# Side-chain substitutions in a minibinder against a Sulfolobaceae tRNA intron endonuclease protein

The target is a tRNA intron endonuclease, catalytic-like protein from Sulfolobaceae, possibly a single domain of it. Its binding site combines strands available for backbone pairing with hydrophobic patches bordered by charged residues.

Target sequence: MSNAFEELMDFLSKGDIEEAITRARLLEKNDKSAWNKFVVYLDLRTKGKKVSISNIGPSLGILDRNNKLVALVLVISENESIDMEKIIDLVKFAKSMRMEIFMALVDKYGDITYYTLEEINLTK

Starting 66-residue minibinder: GKRRYTLRLREYDWDNEDLSPEEVALYPTIYLYITIDDDRNEEEVEQELIGNVSPSPLSLKFVKHN

The predicted pose of the binder on its target:
């Protein structure tokens, strides 16, 4: 089964921009972060990564060559207000599952900055 | 009581994965100093996350409002 983001990519590759936009707006009805998730999804795919849609918050998954989930990419819009308790929980979850966790910060122009996201212990 | 967390956000370049640890450490880095008042008992306590960010070119502010 293809996922909704694969369908968007298909419309874009055919040059059917109006249909892609229409479909993206429908996804946003149920998930306000859907467009930025798609923007990040497309960027990672063009960089050769195996990407999945994650059911874990506003995140995408990166799979290795064996389809094992090895990283989460948390998609955040610039100036979006987010609950840091949930972010901390997600970071701890990724660590317990031996996954890396990244943050993709998407600005209003669709430009993406990626960060590794890591809890560090300060002894002082 | 209060719980303190430090999150480190370091810029990552998917196209340049062969960097040494020293080279990676030169990437722009943001530190978020987060204090959560985790005084939860049987009643849910209203929580406000205050993101304190060291001076940096990119500032992320995280606010939880009741």

All structures and binding outcomes here are computed, and none comes from an experiment.

In the starting model, the binder's first strand and the following loop pair with the target backbone at Tyr114, Thr116, Glu118 and Ile120. Each variant is compared with the parent sequence, meaning the best design up to that point. Substitutions always refer to the binder.

## 1. p.Pro57Phe

The substitution p.Pro57Phe is predicted to be neutral, so the parent sequence stays as it is. Pro57, in the binder's second helix, has no stable contact with the target, and the larger phenylalanine only grazes target Ile82. The binder shifts its pose, but the ring appears to find little surface to cover.

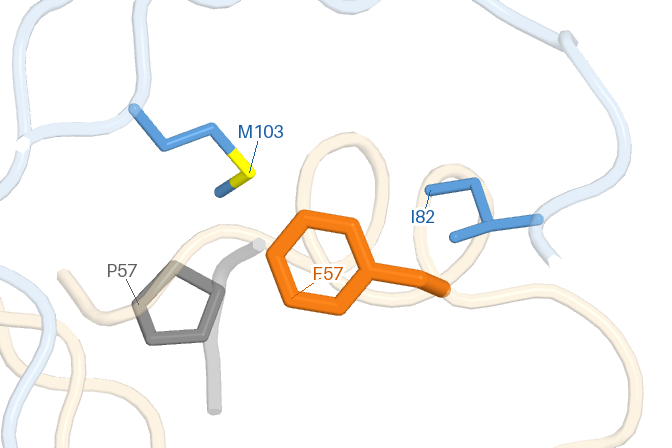
Close-up of p.Pro57Phe with the old binder overlaid on the new pose, showing the old side chain in gray, the new one in orange, and target Ile82 and Met103 in blue. Only one of the repeated predictions is pictured each time, with dashes for its possible hydrogen bonds; the text goes by what most predictions agree on, which may be fewer bonds.

## 2. p.Gln47Ala

With p.Gln47Ala, predicted affinity increases, and this variant becomes the parent sequence. Position 47 lies in the binder's third strand, where neither residue keeps up a contact with the target.

Elsewhere, binder Arg3 gains a salt bridge to target Glu85, while binder Glu43 comes near target Asp83, a potentially repulsive pairing. The benefit may come indirectly from how the binder folds or sits, since the local contacts do not explain it.

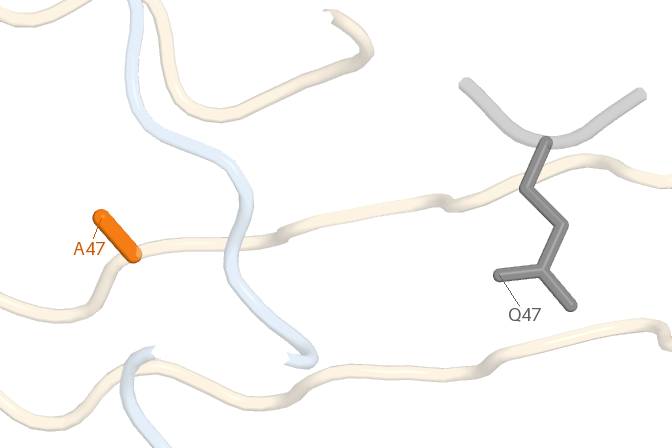
Close-up of p.Gln47Ala with the old binder overlaid on the new pose and no target residue near enough to draw.

## 3. p.Pro57Phe

On the parent sequence carrying Ala47, p.Pro57Phe is predicted to boost binding and is carried forward. Where proline only brushes target Leu105, phenylalanine rests against both Met103 and Leu105, hydrophobic strand residues that suit an aromatic ring. Nearby, binder Ser56 gains contact with target Leu105, and binder Ser59 with target Asn79.

The same substitution makes no predicted difference in variant 1, so its value depends on the background. One plausible reading is that Ala47 favors a pose in which the ring can reach this patch.

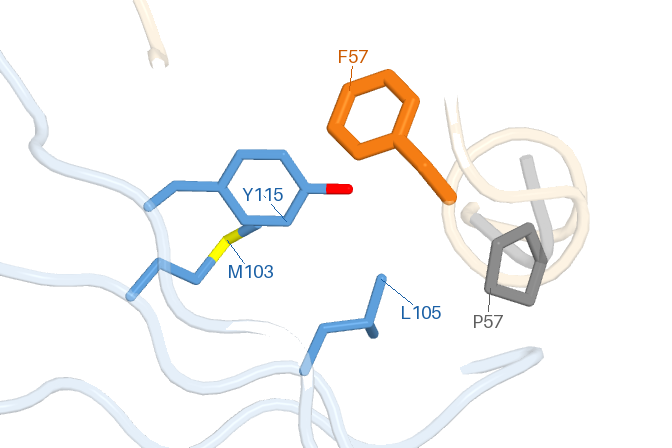
Close-up of p.Pro57Phe beside target Met103, Leu105 and Tyr115, with the old binder overlaid on the new pose.

## 4. p.Leu7Gly

Predicted affinity holds roughly steady with p.Leu7Gly, which is not kept. Leu7, in the binder's first strand, lies against target Leu117 and Glu119, whereas glycine has only marginal contact with Glu119 and Ile120.

Binder Thr6 and Arg8 lose their packing against target Ile120, and binder Phe57 loses target Leu105. In exchange, binder Arg4 forms a backbone hydrogen bond with target Thr123, and binder Tyr5 meets target Ile120 and Asn121. These gains may offset the missing side chain.

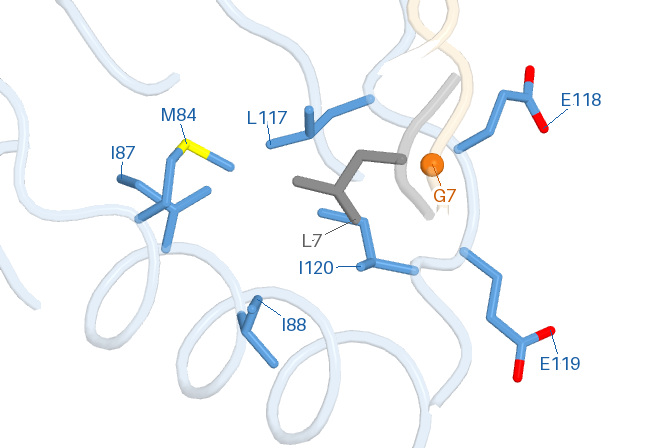
The p.Leu7Gly site with target Met84, Ile87, Ile88 and Leu117 through Ile120.

## 5. p.Lys61Ala

The modelled interface is about as good with p.Lys61Ala, and the parent sequence retains lysine. This position in the binder's fourth strand pairs with the backbone of target Glu80 and Ile82. Alanine gives up the contact with target Ser81 but preserves the hydrogen bonds, suggesting that the main chain does most of the work here.

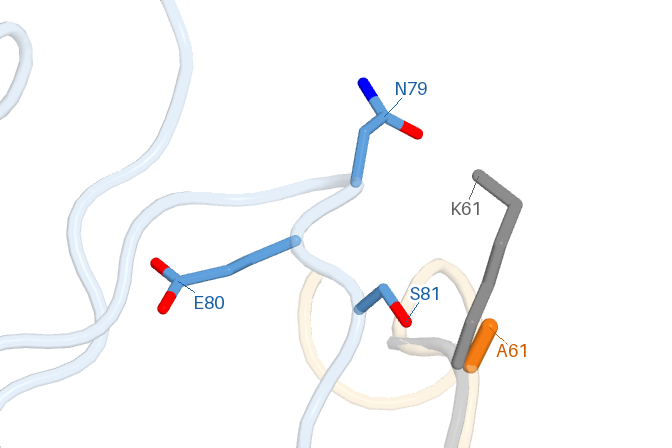
View of p.Lys61Ala alongside target Asn79, Glu80 and Ser81.

## 6. p.Ile30Tyr

The substitution p.Ile30Tyr is predicted to diminish binding and is dropped. From the binder's second strand, either residue contacts target Tyr115. The losses occur in the second helix, where binder Ser56 leaves target Leu105, binder Phe57 leaves target Met103, and binder Ser59 loses a hydrogen bond to the backbone of target Asn79. The longer tyrosine may push that helix out of place.

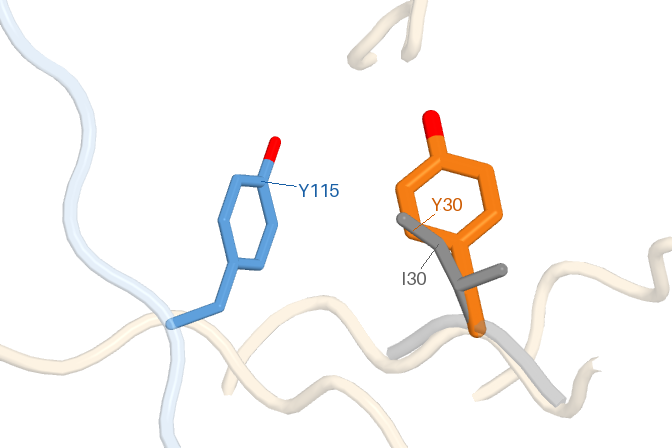
Close-up of p.Ile30Tyr next to target Tyr115.

## 7. p.Ser56Met

For p.Ser56Met the prediction is neutral, so serine stays. In the binder's second helix, Ser56 touches target Leu105, and methionine extends that reach to Ser77, Glu78, Val106 and Asp107. However, binder Phe57 loses target Met103 and binder Leu60 loses target Leu105. The longer side chain seems to gain its contacts at the expense of its neighbors.

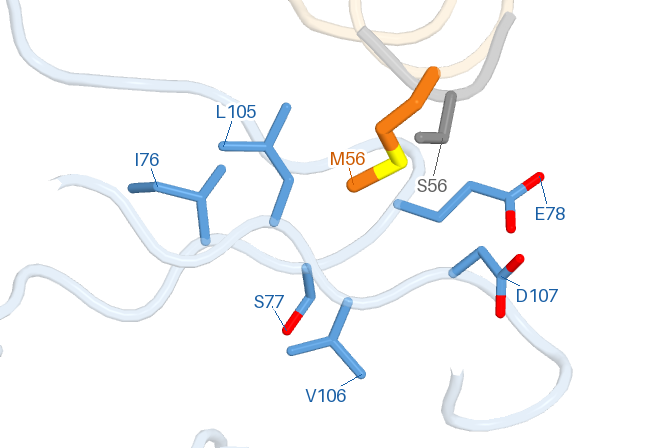
The p.Ser56Met site with target Ile76 through Glu78 and Leu105 through Asp107.

## 8. p.Trp14Phe

The modelled interface improves with p.Trp14Phe, which joins Ala47 and Phe57 in the parent sequence. Both rings project from a binder loop into a pocket formed by target Leu44, Lys47, Lys49, Ile62, Phe102 and Tyr114. Its nonpolar residues and the hydrocarbon stems of its lysines make a natural setting for an aromatic group.

The ring's partners are unchanged, but neighboring binder Asp15 now lies against target Lys47. The smaller ring may fit more comfortably and let the loop settle closer.

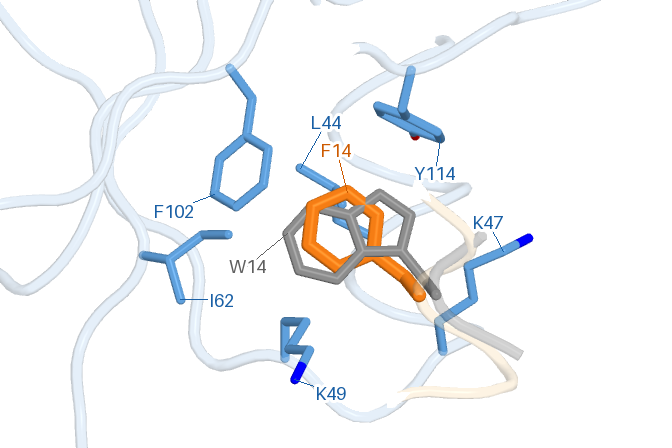
View of p.Trp14Phe among target Leu44, Lys47, Lys49, Ile62, Phe102 and Tyr114.

## 9. p.Thr6Ile

Introducing p.Thr6Ile leaves predicted affinity about level, and the parent sequence is unchanged. Thr6, in the binder's first strand, touches target Ile120 and pairs with its backbone. Isoleucine does the same and also reaches target Leu122. That added hydrophobic contact may be too peripheral to matter.

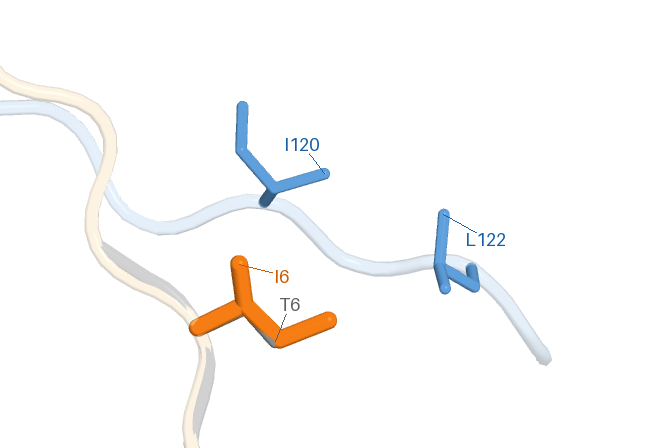
Close-up of p.Thr6Ile with target Ile120 and Leu122.

## 10. p.Lys61Arg

No appreciable change in binding is predicted for p.Lys61Arg, so it is not adopted. Arginine keeps the fourth strand's backbone bonds to target Glu80 and Ile82, still touches target Ser81, and adds a hydrogen bond to that serine. Such a bond competes with water, which may limit its worth. As with alanine, the side chain seems secondary to the strand pairing.

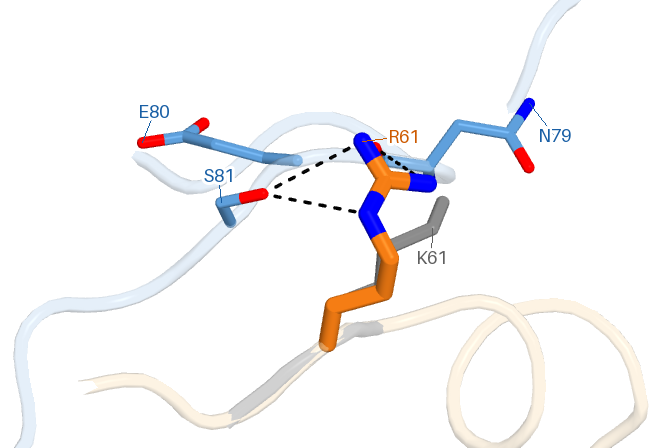
The p.Lys61Arg site beside target Asn79, Glu80 and Ser81.

## 11. p.Tyr5Asn

The p.Tyr5Asn variant is predicted to be neutral and is set aside. Both residues contact target Ile88 from the binder's first strand, and asparagine also hydrogen-bonds to target Glu119. The polar bond may compensate for the lost aromatic surface, or the ring may contribute little to begin with.

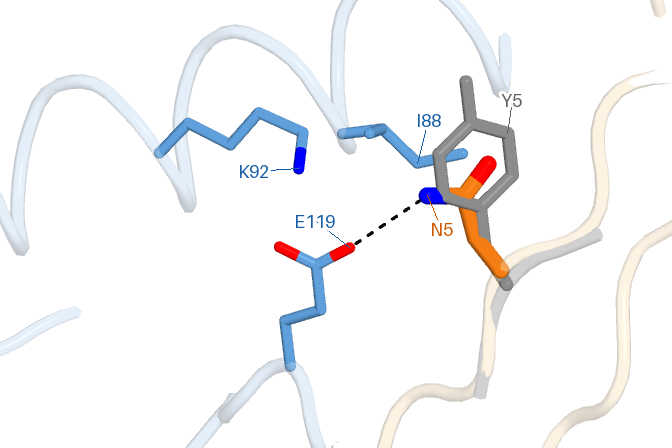
View of p.Tyr5Asn with target Ile88, Lys92 and Glu119.

## 12. p.Arg10Lys

With p.Arg10Lys, the modelled interface neither improves nor deteriorates, and arginine remains. This first-strand position hydrogen-bonds to target Thr116 through its backbone. Lysine preserves that bonding as well as the positive charge, which probably explains the similar result.

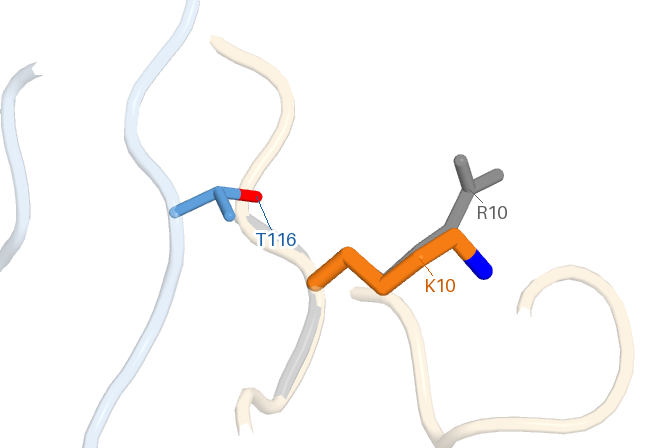
Close-up of p.Arg10Lys next to target Thr116.

## 13. p.His65Ser

Predicted binding is much the same after p.His65Ser, which is not carried forward. His65, in the loop at the binder's C-terminus, leans against target Asp83, while serine hydrogen-bonds to it. The small hydroxyl suits a carboxylate partner, but the exchange appears to be an even one.

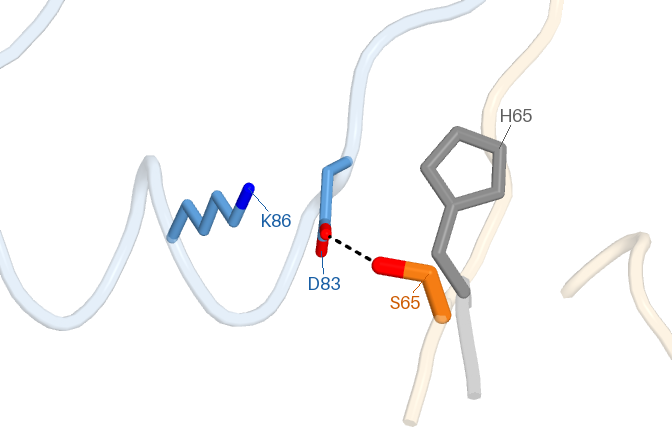
The p.His65Ser site with target Asp83 and Lys86.

## 14. p.Leu32Trp

Predicted affinity decreases with p.Leu32Trp, so leucine stays. Leu32, in the binder's second strand, only skims target Met84, and tryptophan makes fuller contact with it. Binder Val45 also reaches that methionine and binder Tyr5 meets target Lys92, while binder Lys64 loses target Glu85.

The contacts alone do not account for the decline. The bulky indole may disturb the binder's own packing or its seating against the target helix.

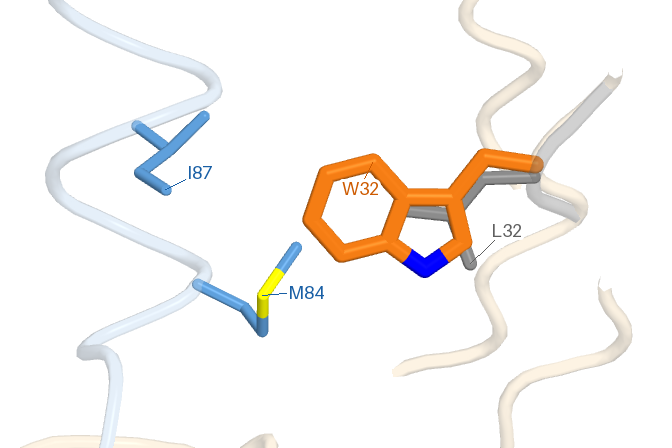
View of p.Leu32Trp beside target Met84 and Ile87.

## 15. p.Arg8Glu

The charge reversal p.Arg8Glu is predicted to be neutral, and the parent sequence keeps arginine. In the binder's first strand, Arg8 forms a salt bridge with target Glu118, whereas glutamate puts like charges close together. The backbone bond to target Glu118 and the contact with target Ile120 both survive. Solvent may screen the charges enough for the strand pairing to dominate.

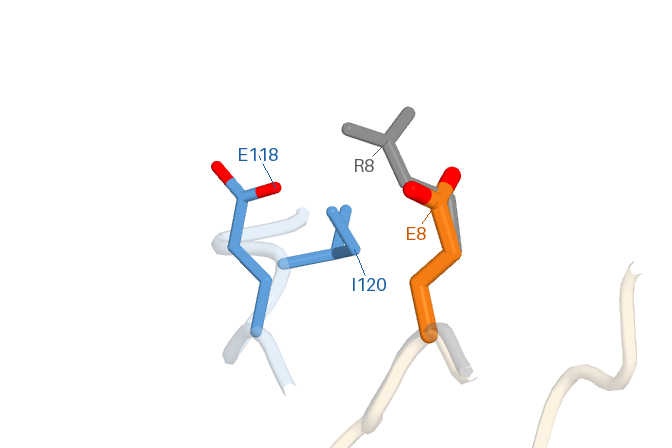
Close-up of p.Arg8Glu with target Glu118 and Ile120.

## 16. p.Thr6Trp

The modelled interface fares about equally with p.Thr6Trp, and threonine is retained. Like isoleucine in variant 9, tryptophan keeps the backbone bond and packing with target Ile120 while adding target Leu122. Similar results from such different shapes suggest that this first-strand position is permissive.

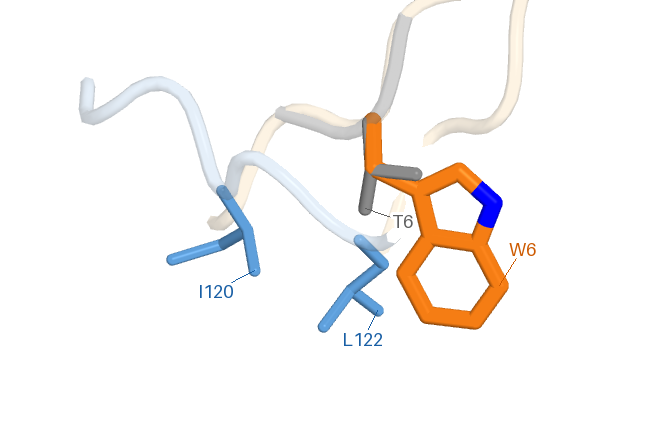
The p.Thr6Trp site alongside target Ile120 and Leu122.

## 17. p.Ile36Asn

The substitution p.Ile36Asn is predicted to be strongly deleterious and is not kept. Ile36, in the binder's second strand, makes only glancing contact with target Glu85 and Ile88, and asparagine retains just the light touch on Glu85.

The effects spread widely. Binder Tyr5 and Ile34 gain target Lys92 and Ile88, respectively, but binder Leu7, Phe57 and Ser59 lose their respective contacts with target Leu117, Met103 and Asn79. Isoleucine may support the binder's hydrophobic core, so that a polar amide here unsettles distant parts of the interface.

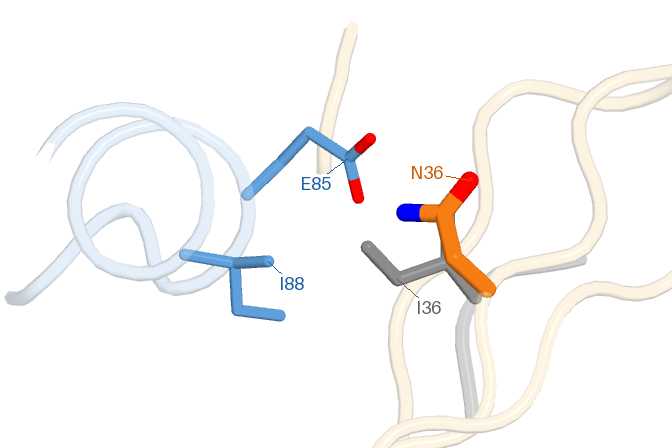
View of p.Ile36Asn with target Glu85 and Ile88.

## The best design and what the predictions favor

The best design is variant 8, which carries p.Trp14Phe, p.Gln47Ala and p.Pro57Phe. Its interface is confidently modelled and is predicted to be far better than that of the starting design.

Final sequence: GKRRYTLRLREYDFDNEDLSPEEVALYPTIYLYITIDDDRNEEEVEAELIGNVSPSFLSLKFVKHN

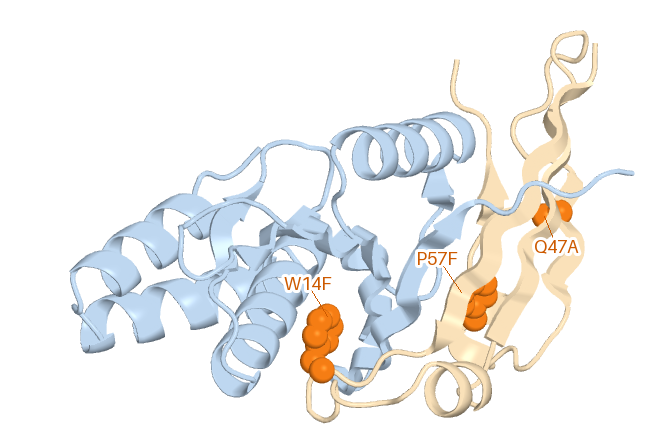
The whole final complex, with the target in pale blue, the binder in pale orange and side chains that differ from the start as orange spheres.

The predictions favor a binder that pairs with the target backbone along two stretches. Binder positions 6, 8, 10 and 12 follow target Ile120 back to Tyr114, and positions 61 and 63 follow target Glu80 to Met84. The substitutions tried at 6, 8, 10 and 61 preserve this pairing and change predicted binding little.

Side-chain choice counts for more at the hydrophobic patches. Phenylalanine is favored over tryptophan at binder position 14, in the pocket around target Phe102 and Tyr114. It is also favored over proline at position 57, against target Met103 and Leu105, once the binder carries Ala47.

In the binder's second strand, the models prefer the aliphatic residues Ile30, Leu32 and Ile36. They argue against bulky aromatics at 30 and 32, and most strongly against polar asparagine at 36, even though that position hardly reaches the target.